The target is a GNAT family acetyltransferase from Bacillaceae: MSYVIKKEVPSFEQFAALHEASGLHKSKKGNYTKEQLFEAAANSWFRVGIYDNEQLIAFGRMISDGIYQALICDVMVDPSYQNKGLGKQIIQELLTKCQESGIESIQLFAAKGKHHFYKKLGFQEREEDAPGMSLVM

The starting binder is a nanobody, numbered sequentially along its chain: QLQLVESGGGLVQAGGSLRLSCTASGSSLAMGWFRQGPGKEREFVAVILIVIDLTQYVDSVKGRFTISRDNAKNTLYLQMNSLKSEDTAVYYCAAKKNSLQREFEYWGKGTRVTVSS

Backbone model:
């Protein structure tokens, strides 16, 4: 495999292209511009990207206190690179960073239709009497 | 209801090697090795998150011990090299199906490793 893994912030153009291609914007997180979404990614505690030459083809990021909790966000894989294990690779890199940092509580909100992917990687839904909770302002 | 059976323990001289095995009666999300010396608390040795092959070791065994798994046989291994007297303990295989908590749910009965000088 000739793909390159980088932990630096991608260019806005690289991020925006992957974000658009992945369809992640369809899950609607309010009325944020692609520039605002990129700034959120750039300011994340940790991020990782996989590149085919200069093209960003997979991405993931984490929000964290750096001590015991992390939230995985914006896991994206370019549709034309699906079924090549890139999503698993992103998660491996994120979990390795958590392990190195002593972070044991790792959370995420699976996009519609993606819960099976995360379950195969060892994530579980929270117990019925201790659900995740959401509020949209 | 998940059963774990360890084997491979024994007496070995310091600097030697042993390979522990643990056969599981079914699948799990993570498997690991713990050990307990006489009069001591049980301590973590190594773990593998099975699906993504992510491993973690206690510092005292890094570079000397290797955890691995044969998925076809539902068997976990611990290759122990450069053994030291302080590695003497009963080694327990453990498995975990609940990823929402730290604790391992299933435990073997253990296999004894004695490292003589």
């Amino acid at each position: 495999m000739s793909y390159v893994i980088k932990k630096e912030v991608p260019s806005f153009e690289q991020f925006a292209a992957l974000h658009e291609a992945s369809g992640l914007h369809k899950s609607k997180k309010g009325n944020y511009t692609k520039e605002q979404l990129f700034e959120a990614a750039a300011n994340s505690w940790f991020r990782v990207g996989i590149y085919d030459n200069e093209q960003l083809i997979a991405f993931g990021r984490m929000i964290s206190d750096g001590i015991y909790q992390a939230l995985i966000c914006d896991v994206m894989v370019d549709p034309s690179y699906q079924n090549k294990g890139l999503g698993k690779q992103i998660i491996q890199e994120l979990l390795t960073k958590c392990q190195e940092s002593g972070i044991e509580s790792i959370q995420l909100f699976a996009a519609k239709g993606k819960h099976h992917f995360y379950k195969k990687l060892g994530f579980q839904e929270r117990e019925e009497d201790a659900p995740g909770m959401s509020l949209v302002m | 209801q998940l059963q774990l059976v360890e084997s491979g323990g024994g007496l070995v001289q310091a600097g030697g090697s042993l390979r522990l095995s643990c056969t599981a009666s079914g699948s799990s999300l993570a498997m690991g090795w713990f050990r307990q010396g006489p009069g001591k608390e049980r301590e973590f040795v190594a773990v593998i998150l099975i699906v993504i092959d992510l491993t973690q070791y206690v510092d005292s065994v890094k570079g000397r011990f290797t955890i691995s798994r044969d998925n076809a046989k539902n068997t976990l291994y611990l290759q122990m090299n450069s053994l030291k007297s302080e590695d003497t303990a009963v080694y327990y295989c453990a498995a975990k199906k609940n990823s929402l908590q730290r604790e391992f749910e299933y435990w073997g009965k253990g296999t004894r490793v004695t490292v003589s000088s």

All structures and binding effects described here are computed predictions, not experimental measurements.

The first design combines I52N and L100E in the starting nanobody, which serves as the reference and cannot be placed reliably on the target. Given these mutations, it is predicted to bind worse. Its placement remains uncertain, and although losing hydrophobic side chains may be the cost, neither mutation can be singled out.

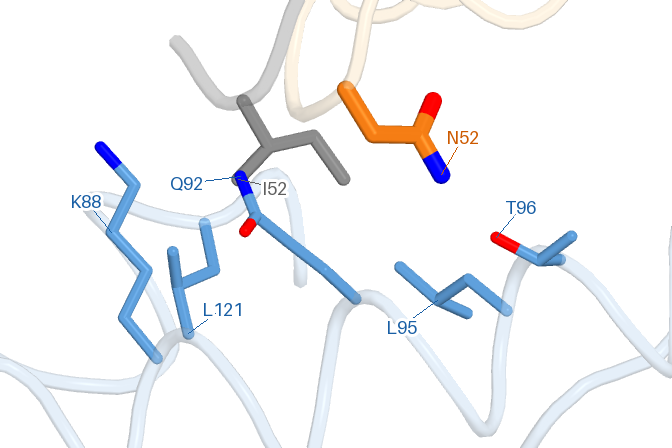
I52N is shown with the old side chain in gray, the new one in orange, and target K88, Q92, L95, T96 and L121 in blue. Dashes in these pictures mark polar contacts in a single prediction; the discussion ignores those that don't recur across predictions.

L100F exchanges the binder's leucine, whose partners are undefined, for an aromatic residue. The variant behaves in the model as a compromised binder. No dependable complex emerges, but the result suggests that hydrophobicity alone is insufficient here.

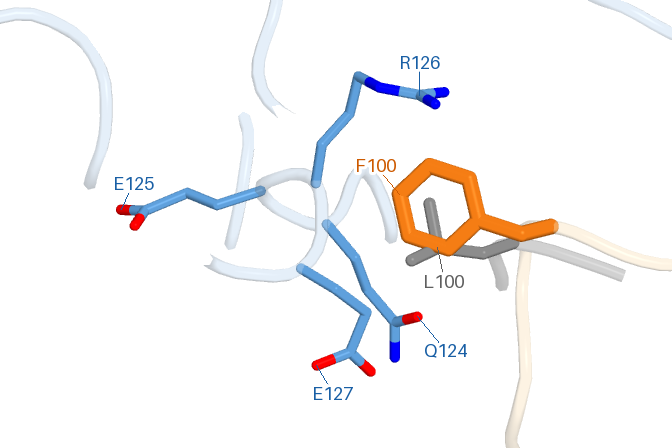
L100F is shown beside target Q124, E125, R126 and E127.

D53E lengthens an acidic side chain that likewise has no assignable contacts. Predicted binding is higher, and this design becomes the reference. The binder can now be placed, yet E53 holds no persistent contact with the target, so the contacts leave the gain unexplained.

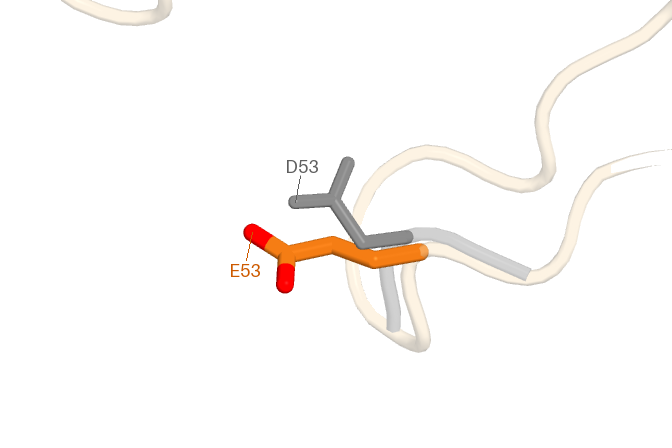
D53E is shown with no target residue near enough to draw.

N98R replaces an asparagine that only grazes target Q124. The computed verdict is greatly reduced binding. The complex loses its defined arrangement, perhaps because the asparagine supports the shape of its own loop in a way that arginine cannot.

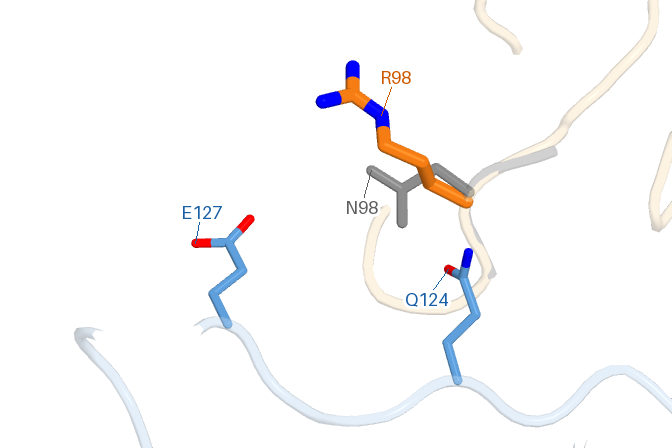
N98R is shown with target Q124 and E127.

L100Y alters a leucine now seen resting against target Q124 and R126. It is predicted to be a strongly affinity-reducing change. The binder has no reliable placement, and the similar direction of L100F suggests that a rigid ring suits this target loop poorly.

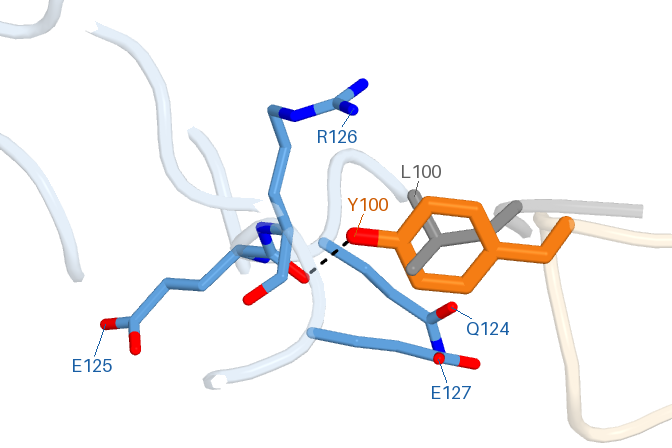
L100Y is shown against target residues Q124 to E127.

I52L moves the branch point of a residue that lies against target I91 and Q92 and hydrogen-bonds to Q92 through its backbone. The modelled result is a gain over the reference, and the mutation is carried forward. L52 keeps the hydrogen bond and contacts target I91 and L121. Nearby, binder L54 trades target Q99 for Q92, and binder T55 loses its backbone bond to target Q99. Leucine's shape may better fit the hydrophobic surface between these target helices.

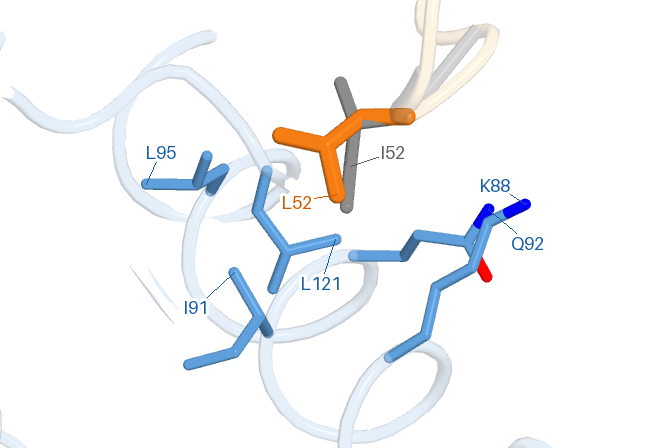
I52L is shown among target K88, I91, Q92, L95 and L121.

K97Q removes the charge from a residue whose backbone hydrogen-bonds to target Q124. With this mutation the nanobody is expected to bind about as well as before, and the reference stands. Q97 makes the same bond, which plausibly depends little on the side chain.

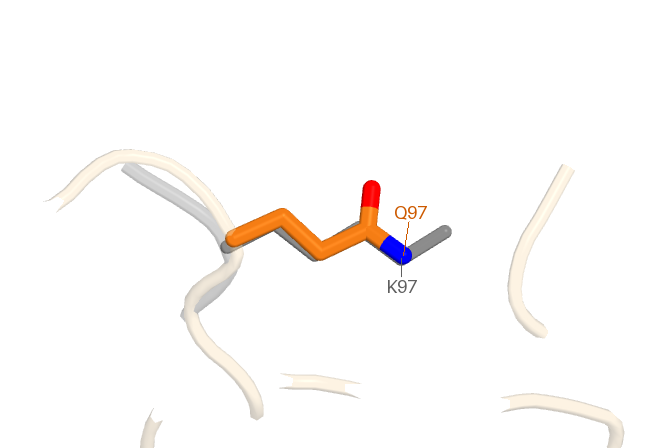
K97Q is shown without target residues, none being close enough to draw.

L49Y places an aromatic ring at a position with no lasting target contact. The variant is modelled as an improved binder and becomes the reference. Y49 also makes no consistent contact, but binder L52 exchanges target I91 for L95, binder V51 leaves target K120, and binder K97 loses its bond to target Q124. The benefit may therefore be indirect, through the seating of the neighbouring loop.

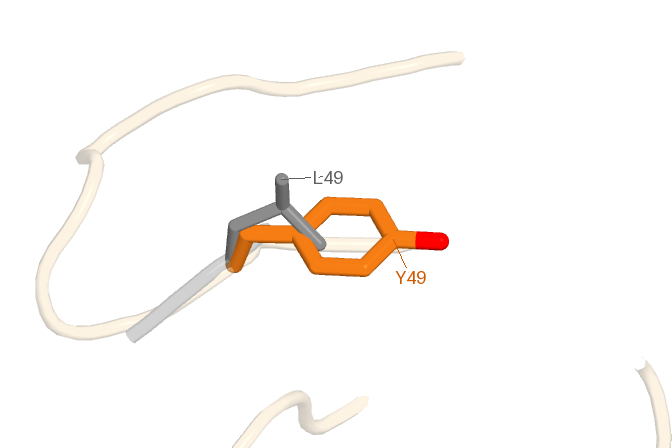
L49Y is shown with no target residue within drawing range.

N98L puts a hydrophobic residue in place of the asparagine that brushes target Q124. Predicted binding is much lower. L98 touches that glutamine just as lightly, so contacts do not explain the loss. As with N98R, a role for asparagine in loop conformation is plausible.

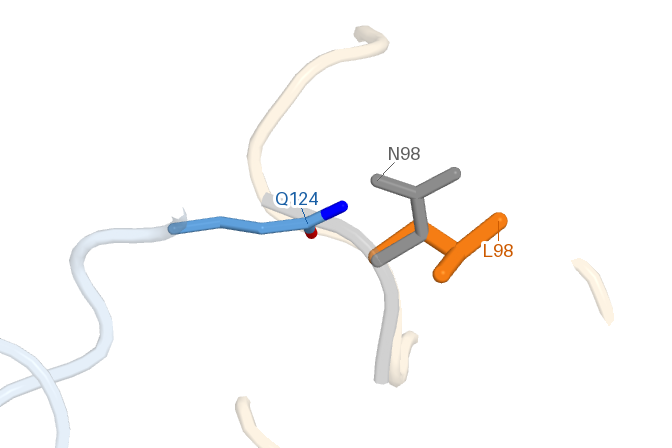
N98L is shown next to target Q124.

The next design pairs Y49D, at a position without stable target contact, with L54I, at a leucine lying against target L95. The computed verdict is sharply reduced binding. No trustworthy arrangement is obtained, and this design alone cannot separate the added charge from the altered branching.

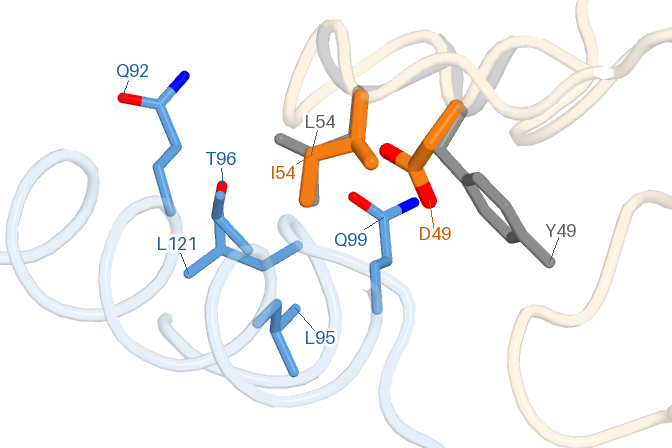
L54I and Y49D are laid onto the earlier design's pose, with target Q92, L95, T96, Q99 and L121.

L54I is then made alone, again replacing the leucine that meets target L95. It is predicted to be an affinity-reducing change. I54 touches target L95 and Q99, but binder L52 loses its own contact with L95, suggesting that branching near the backbone disturbs the neighbouring packing. The loss is smaller than for the pair, which implies that Y49D adds a penalty.

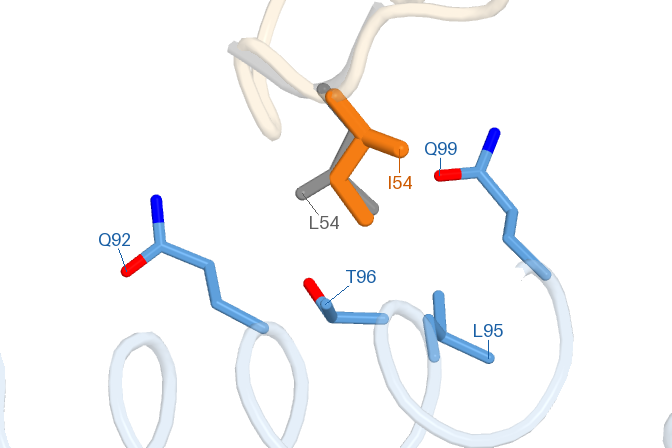
L54I is shown with target Q92, L95, T96 and Q99.

L52H changes the leucine that sits against target L95 and L121 and bonds through its backbone to target Q92. The modelled result is a large loss relative to the reference. The binder no longer settles into a credible position, probably because a polar ring is a poor match for two aliphatic partners.

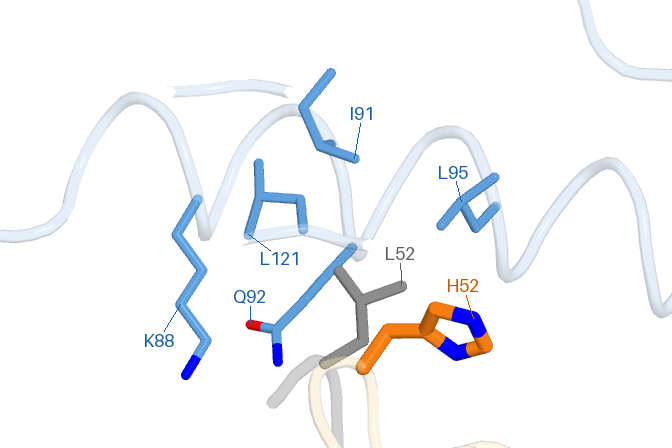
L52H is shown among target K88, I91, Q92, L95 and L121.

L29Y and V51A are introduced together. Binder L29 contacts target G122, while binder V51 contacts target L121 and forms a backbone hydrogen bond to target K88. Given both mutations, the nanobody is predicted to bind better, and this design becomes the reference. Y29 and A51 retain the same partners, so the contacts offer no clear explanation. Tyrosine might cover the glycine more fully, or alanine might ease crowding, but neither can be credited separately.

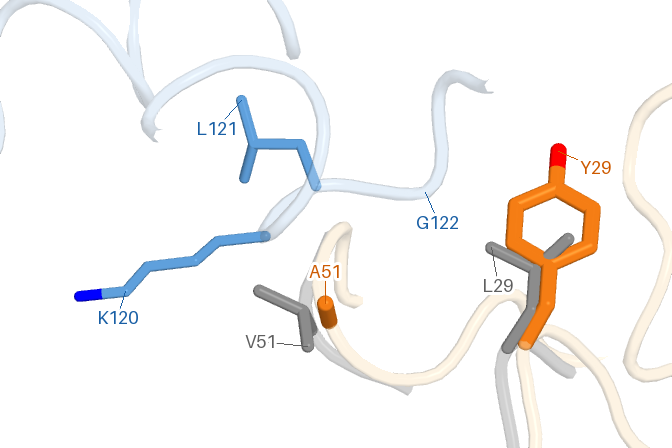
V51A and L29Y are shown with target K120, L121 and G122.

R102L replaces an arginine that forms a salt bridge with target E104. The variant behaves in the model as a severely compromised binder. L102 makes no sustained contact, binder S99 loses its hydrogen bonds to target Q124, and binder L100 parts from target R126. The charge pair thus appears to anchor this whole stretch of the binder.

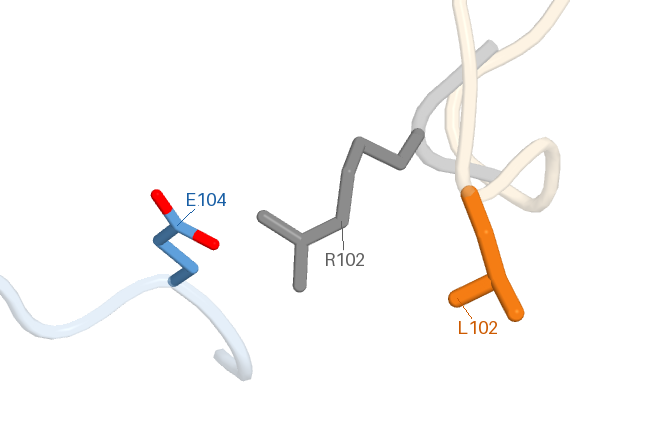
R102L is shown with target E104.

L100R introduces a positive charge where leucine lies against target Q124 and R126. Predicted binding is lower. R100 contacts and hydrogen-bonds to target Q124 but no longer meets R126, whose like charge may repel it. Binder S99 also loses its bonds to target Q124, and the backbone bond from binder T55 to target Q99, present again in the reference, disappears. The new hydrogen bond seems not to repay these losses.

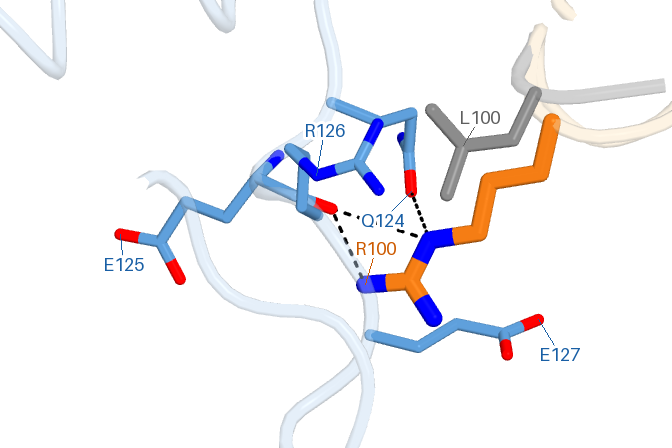
L100R is shown beside target Q124, E125, R126 and E127.

L100Y is revisited in the current reference, where the leucine still spans target Q124 and R126. The computed verdict is reduced binding. Y100 rests on target E127 instead, supporting the inference that an aromatic ring does not fit where leucine sits.

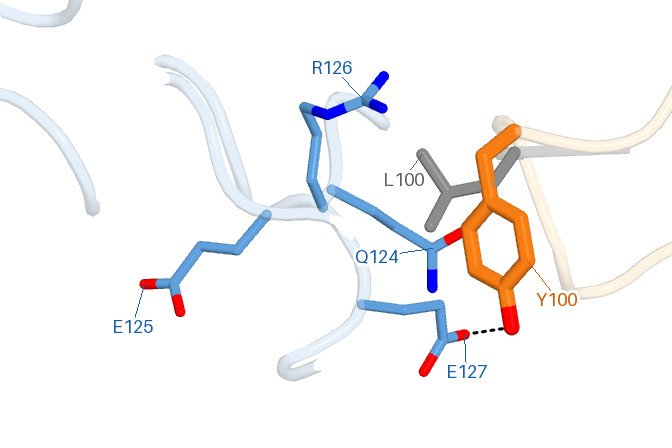
L100Y is shown along the target loop from Q124 to E127.

Y29R and L52Y together alter the tyrosine on target G122 and the leucine that engages target Q92, L95 and L121. The combination is predicted to reduce affinity greatly. The complex cannot be modelled with confidence. A poorly fitting ring at binder position 52 would agree with L52H, although Y29R may also contribute.

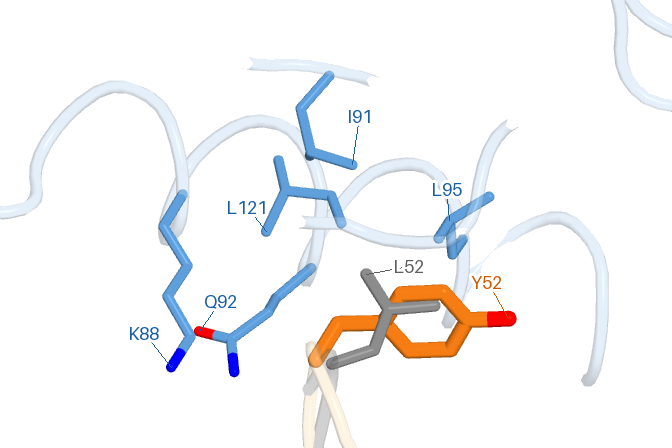
L52Y is shown among target K88, I91, Q92, L95 and L121.

The best design overall carries L29Y, L49Y, V51A, I52L and D53E, has a confidently modelled interface, and is predicted to bind far better than the starting nanobody: QLQLVESGGGLVQAGGSLRLSCTASGSSYAMGWFRQGPGKEREFVAVIYIALELTQYVDSVKGRFTISRDNAKNTLYLQMNSLKSEDTAVYYCAAKKNSLQREFEYWGKGTRVTVSS

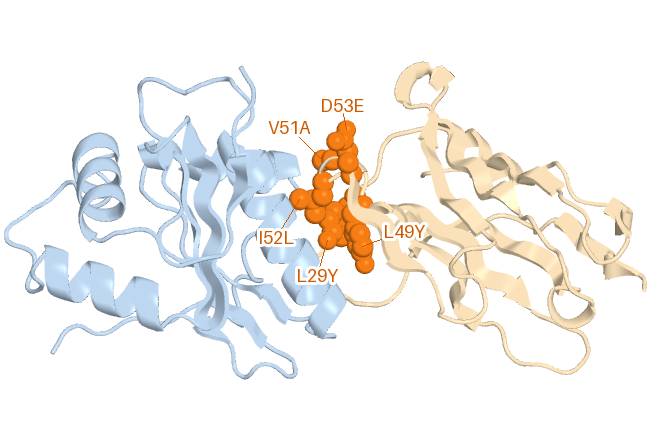
The final complex is shown with the target in pale blue, the binder in pale orange, and side chains that differ from the start as orange spheres.

The predictions favor a binder that engages both the target's helices and its adjoining loops. On the helices, they favor leucine at binder positions 52 and 54, both against target L95, with L52 also reaching target L121. The backbones of binder A51, L52 and T55 hydrogen-bond to target K88, Q92 and Q99, respectively, and in the final complex binder E53 forms a salt bridge with target K88. On the loops, they favor a positively charged R102 opposite target E104 and an aliphatic L100 against target Q124 and R126, while binder S99, never varied, hydrogen-bonds to target G122 and Q124.

Binder Y29 and A51 are favored as a pair, and Y49 and N98 are preferred despite making little or no direct contact. The predictions disfavor aromatic residues or arginine at binder position 100, isoleucine at 52 or 54, a polar ring at 52, arginine or leucine at 98, loss of the arginine at 102, and probably an acidic residue at 49.